A binder for this site on a NUDIX domain-containing protein from Chloroflexota had to cover nonpolar strand residues while accommodating the acidic and basic side chains around them. No binder described here was made or assayed, and all structures and binding effects are predictions.

Target sequence: MIKKPTDVASREYPQRPIVGVGAVIIQGDYVLLVQRGNEPGRGRWGIPGGAIELGETLRQAIRREVREECGLEIEVGPVIETVDVIVPDEVGRIRFHYVVVDLLAEPVGGQLTPGSDILAARWVRADELDQLGLSERVLRVLRKAFEKKGEEERR

Starting binder, a 93-residue minibinder: SEELEKLKEDYEEYAELLEDRVEQLESLMEQYEELKEELKEAKESDEDNEEEQAFLEMQMDDAENQMFVVEMIIEELESIMAAIAEKMAEESA

In silico complex, binder last:
Amino acid sequence: MIKKPTDVASREYPQRPIVGVGAVIIQGDYVLLVQRGNEPGRGRWGIPGGAIELGETLRQAIRREVREECGLEIEVGPVIETVDVIVPDEVGRIRFHYVVVDLLAEPVGGQLTPGSDILAARWVRADELDQLGLSERVLRVLRKAFEKKGEEERR
Amino acid sequence: SEELEKLKEDYEEYAELLEDRVEQLESLMEQYEELKEELKEAKESDEDNEEEQAFLEMQMDDAENQMFVVEMIIEELESIMAAIAEKMAEESA
Repeated sequence: MIKKPTDVASREYPQRPIVGVGAVIIQGDYVLLVQRGNEPGRGRWGIPGGAIELGETLRQAIRREVREECGLEIEVGPVIETVDVIVPDEVGRIRFHYVVVDLLAEPVGGQLTPGSDILAARWVRADELDQLGLSERVLRVLRKAFEKKGEEERR
Repeated sequence: SEELEKLKEDYEEYAELLEDRVEQLESLMEQYEELKEELKEAKESDEDNEEEQAFLEMQMDDAENQMFVVEMIIEELESIMAAIAEKMAEESA
């Protein structure tokens, strides 16, 4: 079903907060990153994710987003962090209000296939992350994810 | 056809929303780079400016969070527009 223009316009000046999800998909010392395929910011690396849809749990949403963007099936693990993104306009009205939940995950199936809006999807070794120009926000979430993965393995 | 005309109208409306968000993202990227340079200068200074550094770091976090949200909106718009374009191609075949 194709969404109407007014549905997408509700992301700005929303009636209610919107929930987004991000996946830090780890296998061994590697994390899955996706590269933005469209301008602006074509070529930027980040984690896969998107907004939840009405009726989805967080786990359902992140499985859907990863399947769409990367072609993978994942087992969804614990929450890594949550972020409130509240953006006012010049006169103090709330332009955007998101709650973003980043979740740890691991691949369990599928075949890595970049989606149509994704320039590339790549497994990147943890010690090579500094070579990709990742933002500090992304690097922070990735560090927490590897830290959390290490704690789970020691239990 | 009527369906094809409606699809074209929807596509154009989404394209306008996309242009607005693209401009917003470009502005945020510039703001982020300016803050990054200011933080670099503050760290290289001999002055005791820990409060200024913390404030700049907070502003950079805010900019990155806004960029993340705007990027999600752009990706949603691009996906919808691609679906409309595909359907328009099918209606023309």

The binder met the target through two helices. Each mutant was made from, and compared with, the best design so far, termed the baseline.

## Positions 64 and 69

The first mutant combined E to D at position 64 with V to A at position 69, both in helix 2. Binder E64 had contacted target S135, E136 and R137, and binder V69 had rested on target V85, F96 and Y98. With these changes, the complex was predicted to hold about as before, and the baseline stood. D64 formed a salt bridge with target R137, while A69 reached only F96, so a gain may have offset a loss.

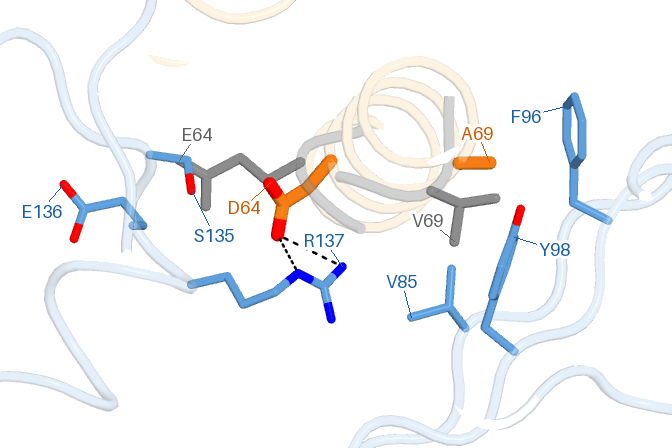
E to D at position 64 and V to A at position 69 near target V85, F96, Y98 and R137, with old side chains gray, new ones orange and target residues blue. Throughout, dashed lines are the polar contacts of just the one model drawn; some don't hold up in repeat predictions, and the text doesn't count them.

## Positions 22 and 68

V to Y at position 22, in helix 1, accompanied F to V at position 68, in helix 2. The valine had touched target P40, and the phenylalanine target V100 and R137. The result was likely a poorer binder by prediction and was discarded. No reliable bound structure emerged, so crowding at 22 could not be distinguished from lost packing at 68.

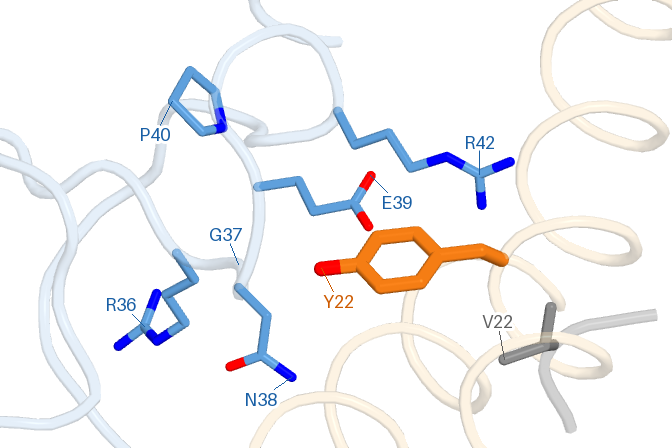
V to Y at position 22, with target N38, E39 and P40.

## Position 83

A to L at position 83 enlarged a helix 2 residue that only grazed target I2. As modeled, the change appeared to leave binding unaffected, and it was not kept. The leucine also only grazed I2, suggesting that the extra bulk found little to cover.

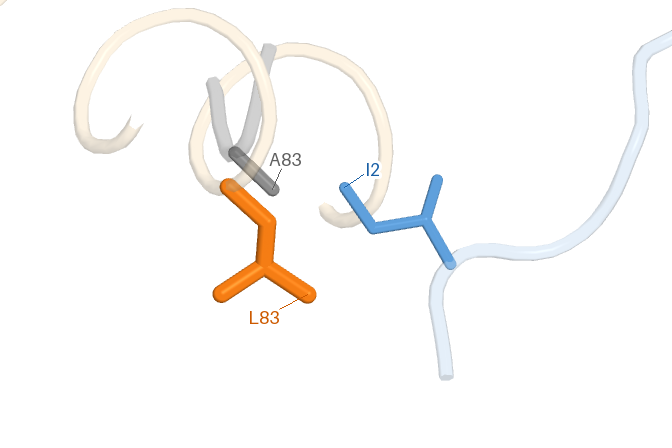
A to L at position 83, with target I2.

## Positions 77 and 79

L to W at position 77 was paired with S to V at position 79. These helix 2 residues had, respectively, packed against target V8 and brushed target D117. The mutant underperformed the baseline in predicted binding and was dropped. Its placement on the target was uncertain, leaving the cause unresolved.

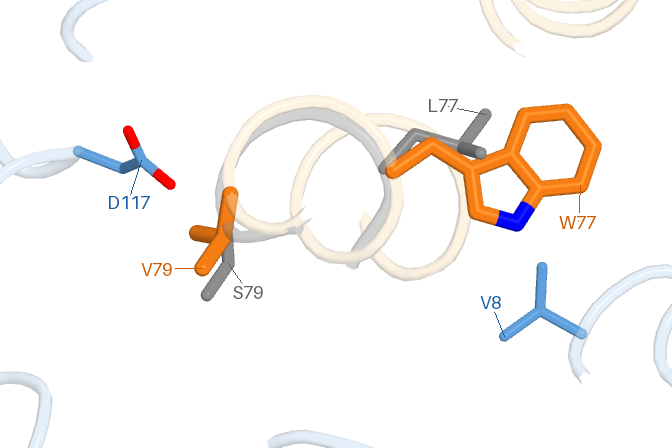
L to W at position 77 and S to V at position 79, with target V8 and D117.

## Positions 72 and 77

M to R at position 72 replaced a helix 2 side chain lying against target G20, G50 and Y98, while L to A at position 77 shortened the one against target V8. Carrying both, the binder formed a weaker predicted interaction, and neither was kept. Again there was no dependable bound structure. Burying a charge and removing nonpolar surface were both plausible costs.

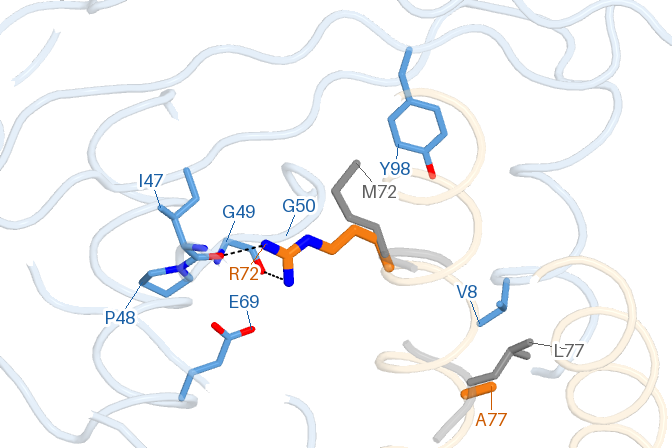
M to R at position 72 and L to A at position 77, with target V8, G50 and Y98.

## Position 66

Q to H at position 66 altered a helix 2 residue that touched target V87. Owing to this change, the modeled complex strengthened, and the mutant became the baseline. The histidine reached target F96 as well as V87, and its flat ring may have suited this nonpolar patch.

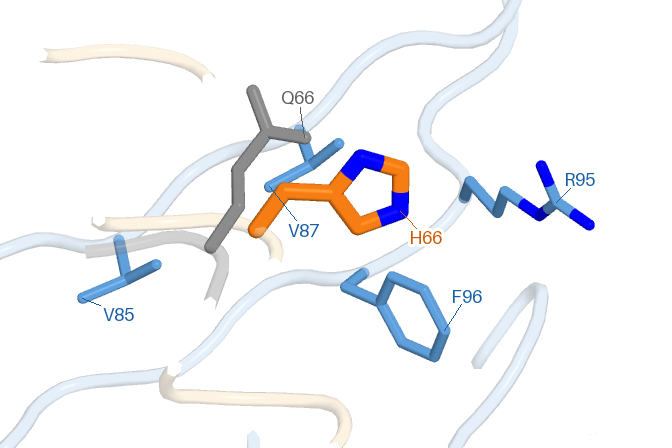
Q to H at position 66, with target V87 and F96.

## Positions 24 and 68

Q to E at position 24, in helix 1, came with F to Y at position 68. The glutamine had lain against target F96, and the phenylalanine against target V100 and R137. Prediction marked this as a likely better binder, and both changes were carried forward. E24 formed a salt bridge with target R95. Y68 preserved the ring's packing and added a hydrogen bond to target D102. Either new polar contact could have supplied the gain.

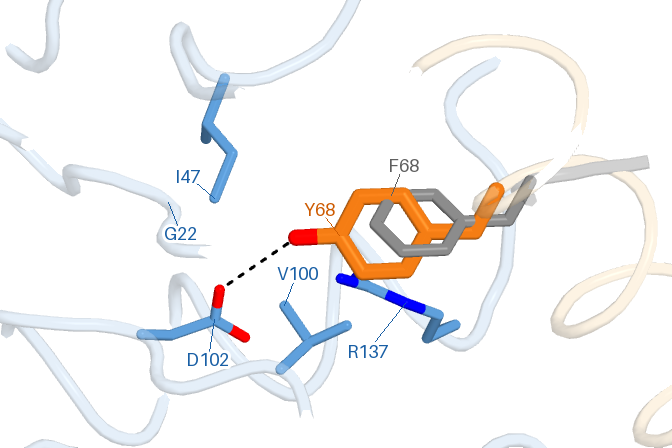
F to Y at position 68, with target V100, D102 and R137.

## Positions 16 and 78

E to A at position 16, in helix 1, was combined with E to R at position 78, in helix 2. The former had no stable target contact, and the latter now only skimmed target D117. In the model, the pair appeared not to affect binding, and the baseline was retained. A16 remained out of contact. R78 touched target N38 and hydrogen-bonded to the target E39 backbone, but repulsion from target R36 may have canceled any benefit.

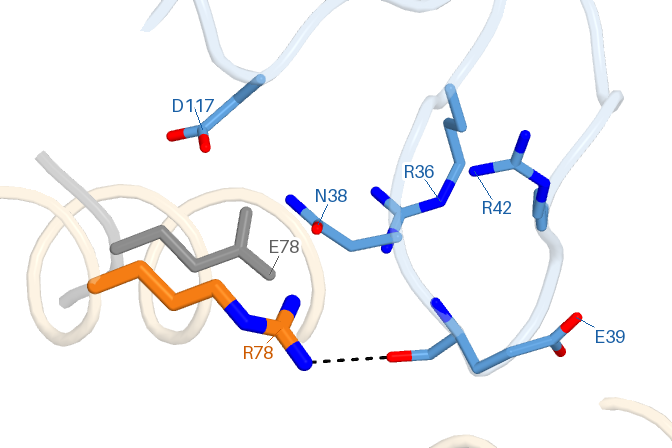
E to R at position 78, with target R36, N38 and E39.

## Positions 66 and 73

H to E at position 66 and I to T at position 73 replaced helix 2 residues that both touched target F96, along with V87 and R11, respectively. Predicted binding paralleled the baseline, which stayed in place. Both positions lost F96, with E66 retaining target V87 and T73 meeting target E12. The binder also shifted, and new hydrogen bonds to target E136 and R137 may have compensated.

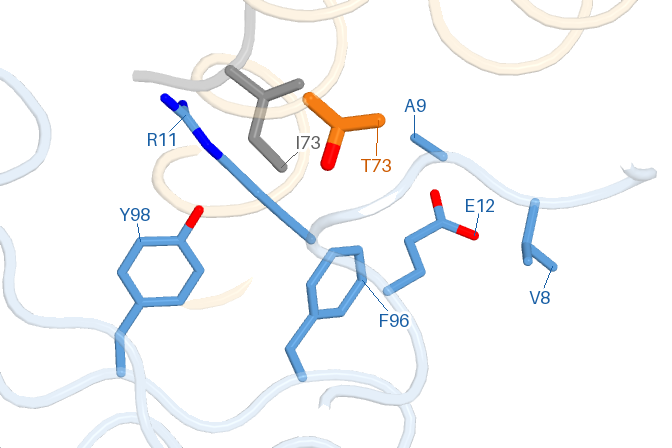
I to T at position 73, with target R11, E12 and F96.

## Position 14

Y to I at position 14 removed a helix 1 side chain that hydrogen-bonded to the backbone of target K3 and K4 and packed against K4, P5 and V8. The computed interaction matched that of the baseline, and the change was not adopted. I14 touched only target P5, suggesting that the tyrosine's other contacts were dispensable or were offset by small gains elsewhere.

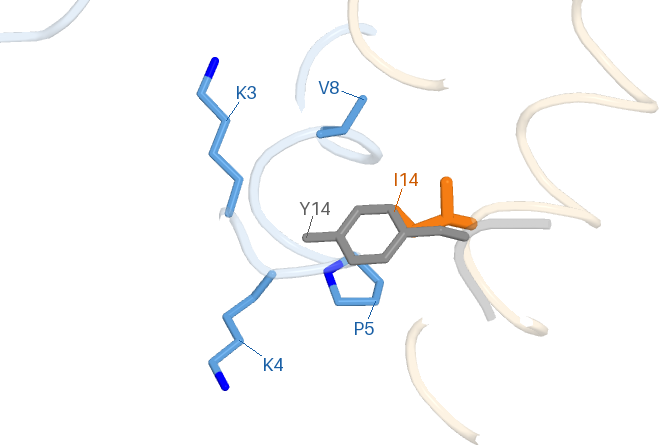
Y to I at position 14, with target K3, K4, P5 and V8.

## Position 76

E to Q at position 76 neutralized a helix 2 residue that formed salt bridges with target K3 and R11 and touched V8. Owing to this change, the predicted complex weakened, so the glutamate stayed. Q76 managed only a hydrogen bond to target R11. Because the two side chains are similar in size, the lost charge was the likely cause.

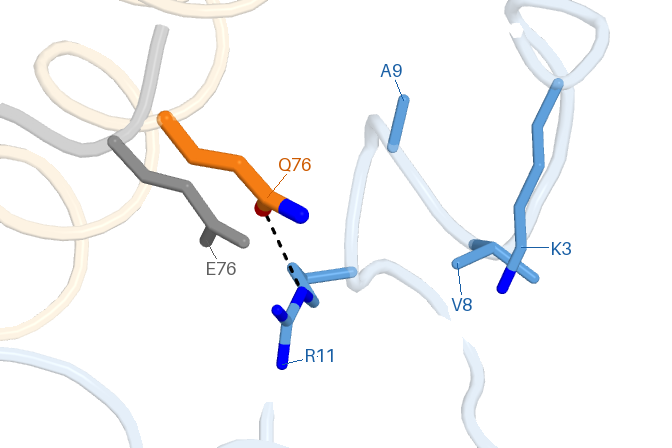
E to Q at position 76, with target K3, V8 and R11.

## Positions 72 and 78

M to K at position 72 accompanied E to L at position 78. The methionine had nestled against target G20, G50, Y98 and V100, whereas the glutamate scarcely reached target D117. The model indicated a likely poorer binder, which was set aside. K72 bonded to the target G49 backbone and paired with target E69, but gave up the methionine's packing, while L78 touched target N38. Binder Y68 also lost its bond to target D102. Both charged replacements at 72 had thus fared poorly, although neither was tried alone.

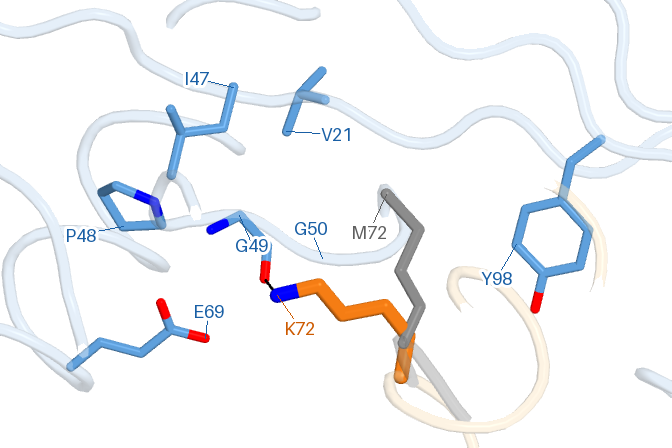
M to K at position 72, with target G49, G50, E69 and Y98.

## Position 64

E to D at position 64 was next made alone. The glutamate had hydrogen-bonded to target S135 and the E136 backbone and leaned on R137. As modeled, the change appeared to enhance binding, and it entered the baseline. D64 kept those contacts and added both a backbone hydrogen bond and a salt bridge with target R137. The shorter side chain probably placed its carboxylate better at the start of this target helix. Alanine at 69 may have masked the benefit earlier, although the baseline had since changed.

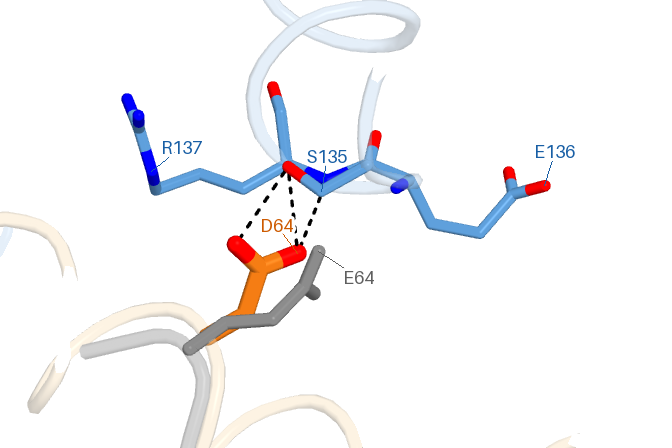
E to D at position 64, with target S135, E136 and R137.

## Positions 13 and 68

E to I at position 13, in helix 1, was paired with Y to D at position 68. The glutamate had touched target P5, and the tyrosine target V100, D102 and R137. This mutant fell short of the baseline in predicted binding and was dropped. I13 still touched P5. D68 formed a salt bridge with target R137 but lost the packing and the D102 hydrogen bond, making the missing ring the likelier cause.

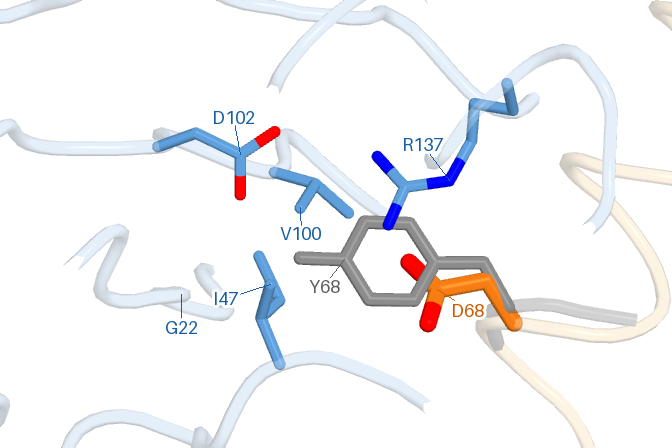
Y to D at position 68, with target V100, D102 and R137.

## Positions 75 and 80

E to K at position 75 came with I to Q at position 80, both in helix 2. The glutamate had sat close to the like charges of target E65, E69 and D117, and the isoleucine against target K3. With both changes, the binder formed a stronger predicted interaction and became the baseline. K75 paired with target E69 and bonded to the target G49 backbone, as K72 had, but with binder M72 left in place. Q80 hydrogen-bonded to the backbone of target M1 and K3 and packed against I2 and K3. Relief of repulsion and the new hydrogen bonds may both have contributed.

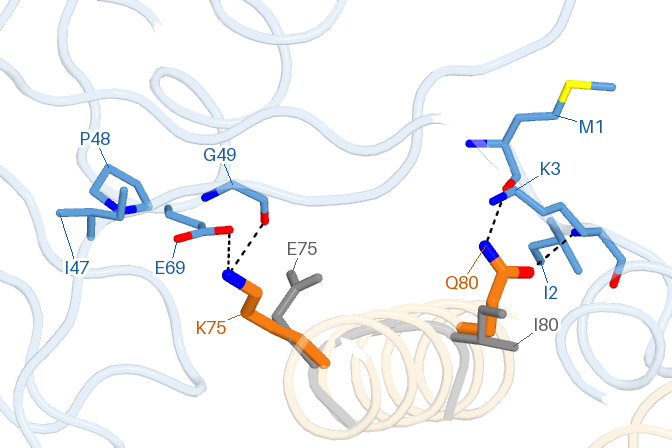
E to K at position 75 and I to Q at position 80, with target M1, K3, G49 and E69.

## Position 10

D to W at position 10 enlarged a helix 1 residue that touched target P5. The modeled complex held about as before, and the change was not kept. The tryptophan spread across target I2, K3, K4 and P5, so the contacts did not explain the lack of gain.

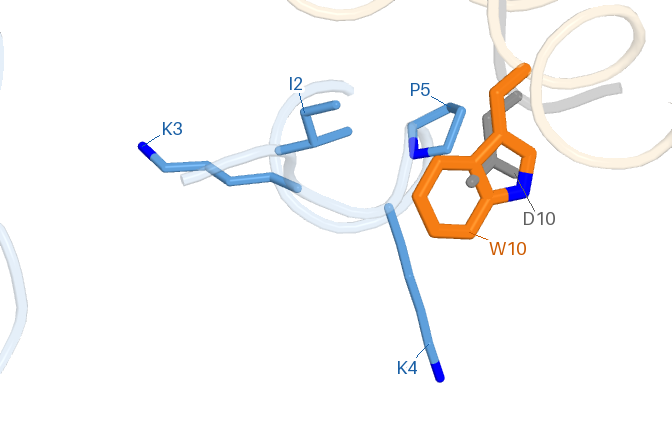
D to W at position 10, with target I2, K3, K4 and P5.

## Overall best design and site preferences

The best design carried E24, D64, H66, Y68, K75 and Q80. It was predicted to bind far better than the starting binder, with a confidently modeled interface.

Final sequence: SEELEKLKEDYEEYAELLEDRVEELESLMEQYEELKEELKEAKESDEDNEEEQAFLEMQMDDADNHMYVVEMIIKELESQMAAIAEKMAEESA

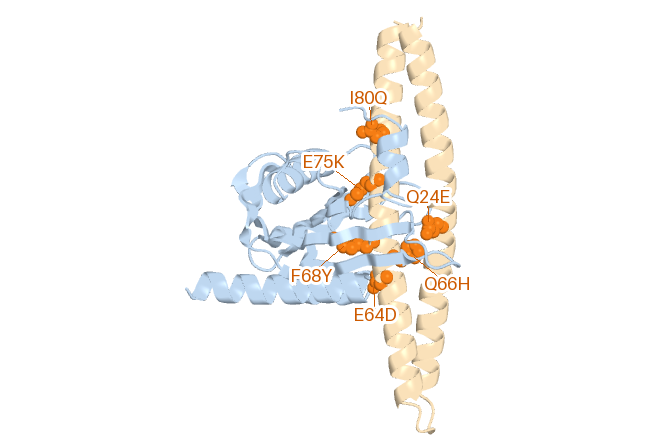
The final complex, with the target pale blue, the binder pale orange and side chains that differ from the start as orange spheres.

Binder helix 2 carried most of the interface. The predictions favored an uncharged core there: an aromatic ring at 68 against target V100 and R137, methionine at 72 against target G20, G50 and Y98, and histidine at 66 beside target V87. Binder V69, I73 and L77 completed this surface, although none was varied alone.

Around the core, the predictions favored complementary charge, most clearly aspartate at 64 for target R137 and an acid at 76 for target K3 and R11. Paired changes supported lysine at 75 for target E69, glutamine at 80 for the target's N-terminal backbone, glutamate at 24 for target R95, and a tyrosine hydroxyl at 68 for target D102.

The changes to avoid, by prediction, were neutralizing 76 and, on evidence from paired changes, removing the ring at 68, charging 72 or replacing the leucine at 77. Added bulk at 10 or 83 brought no predicted benefit, and new salt bridges did not appear to repay lost core packing.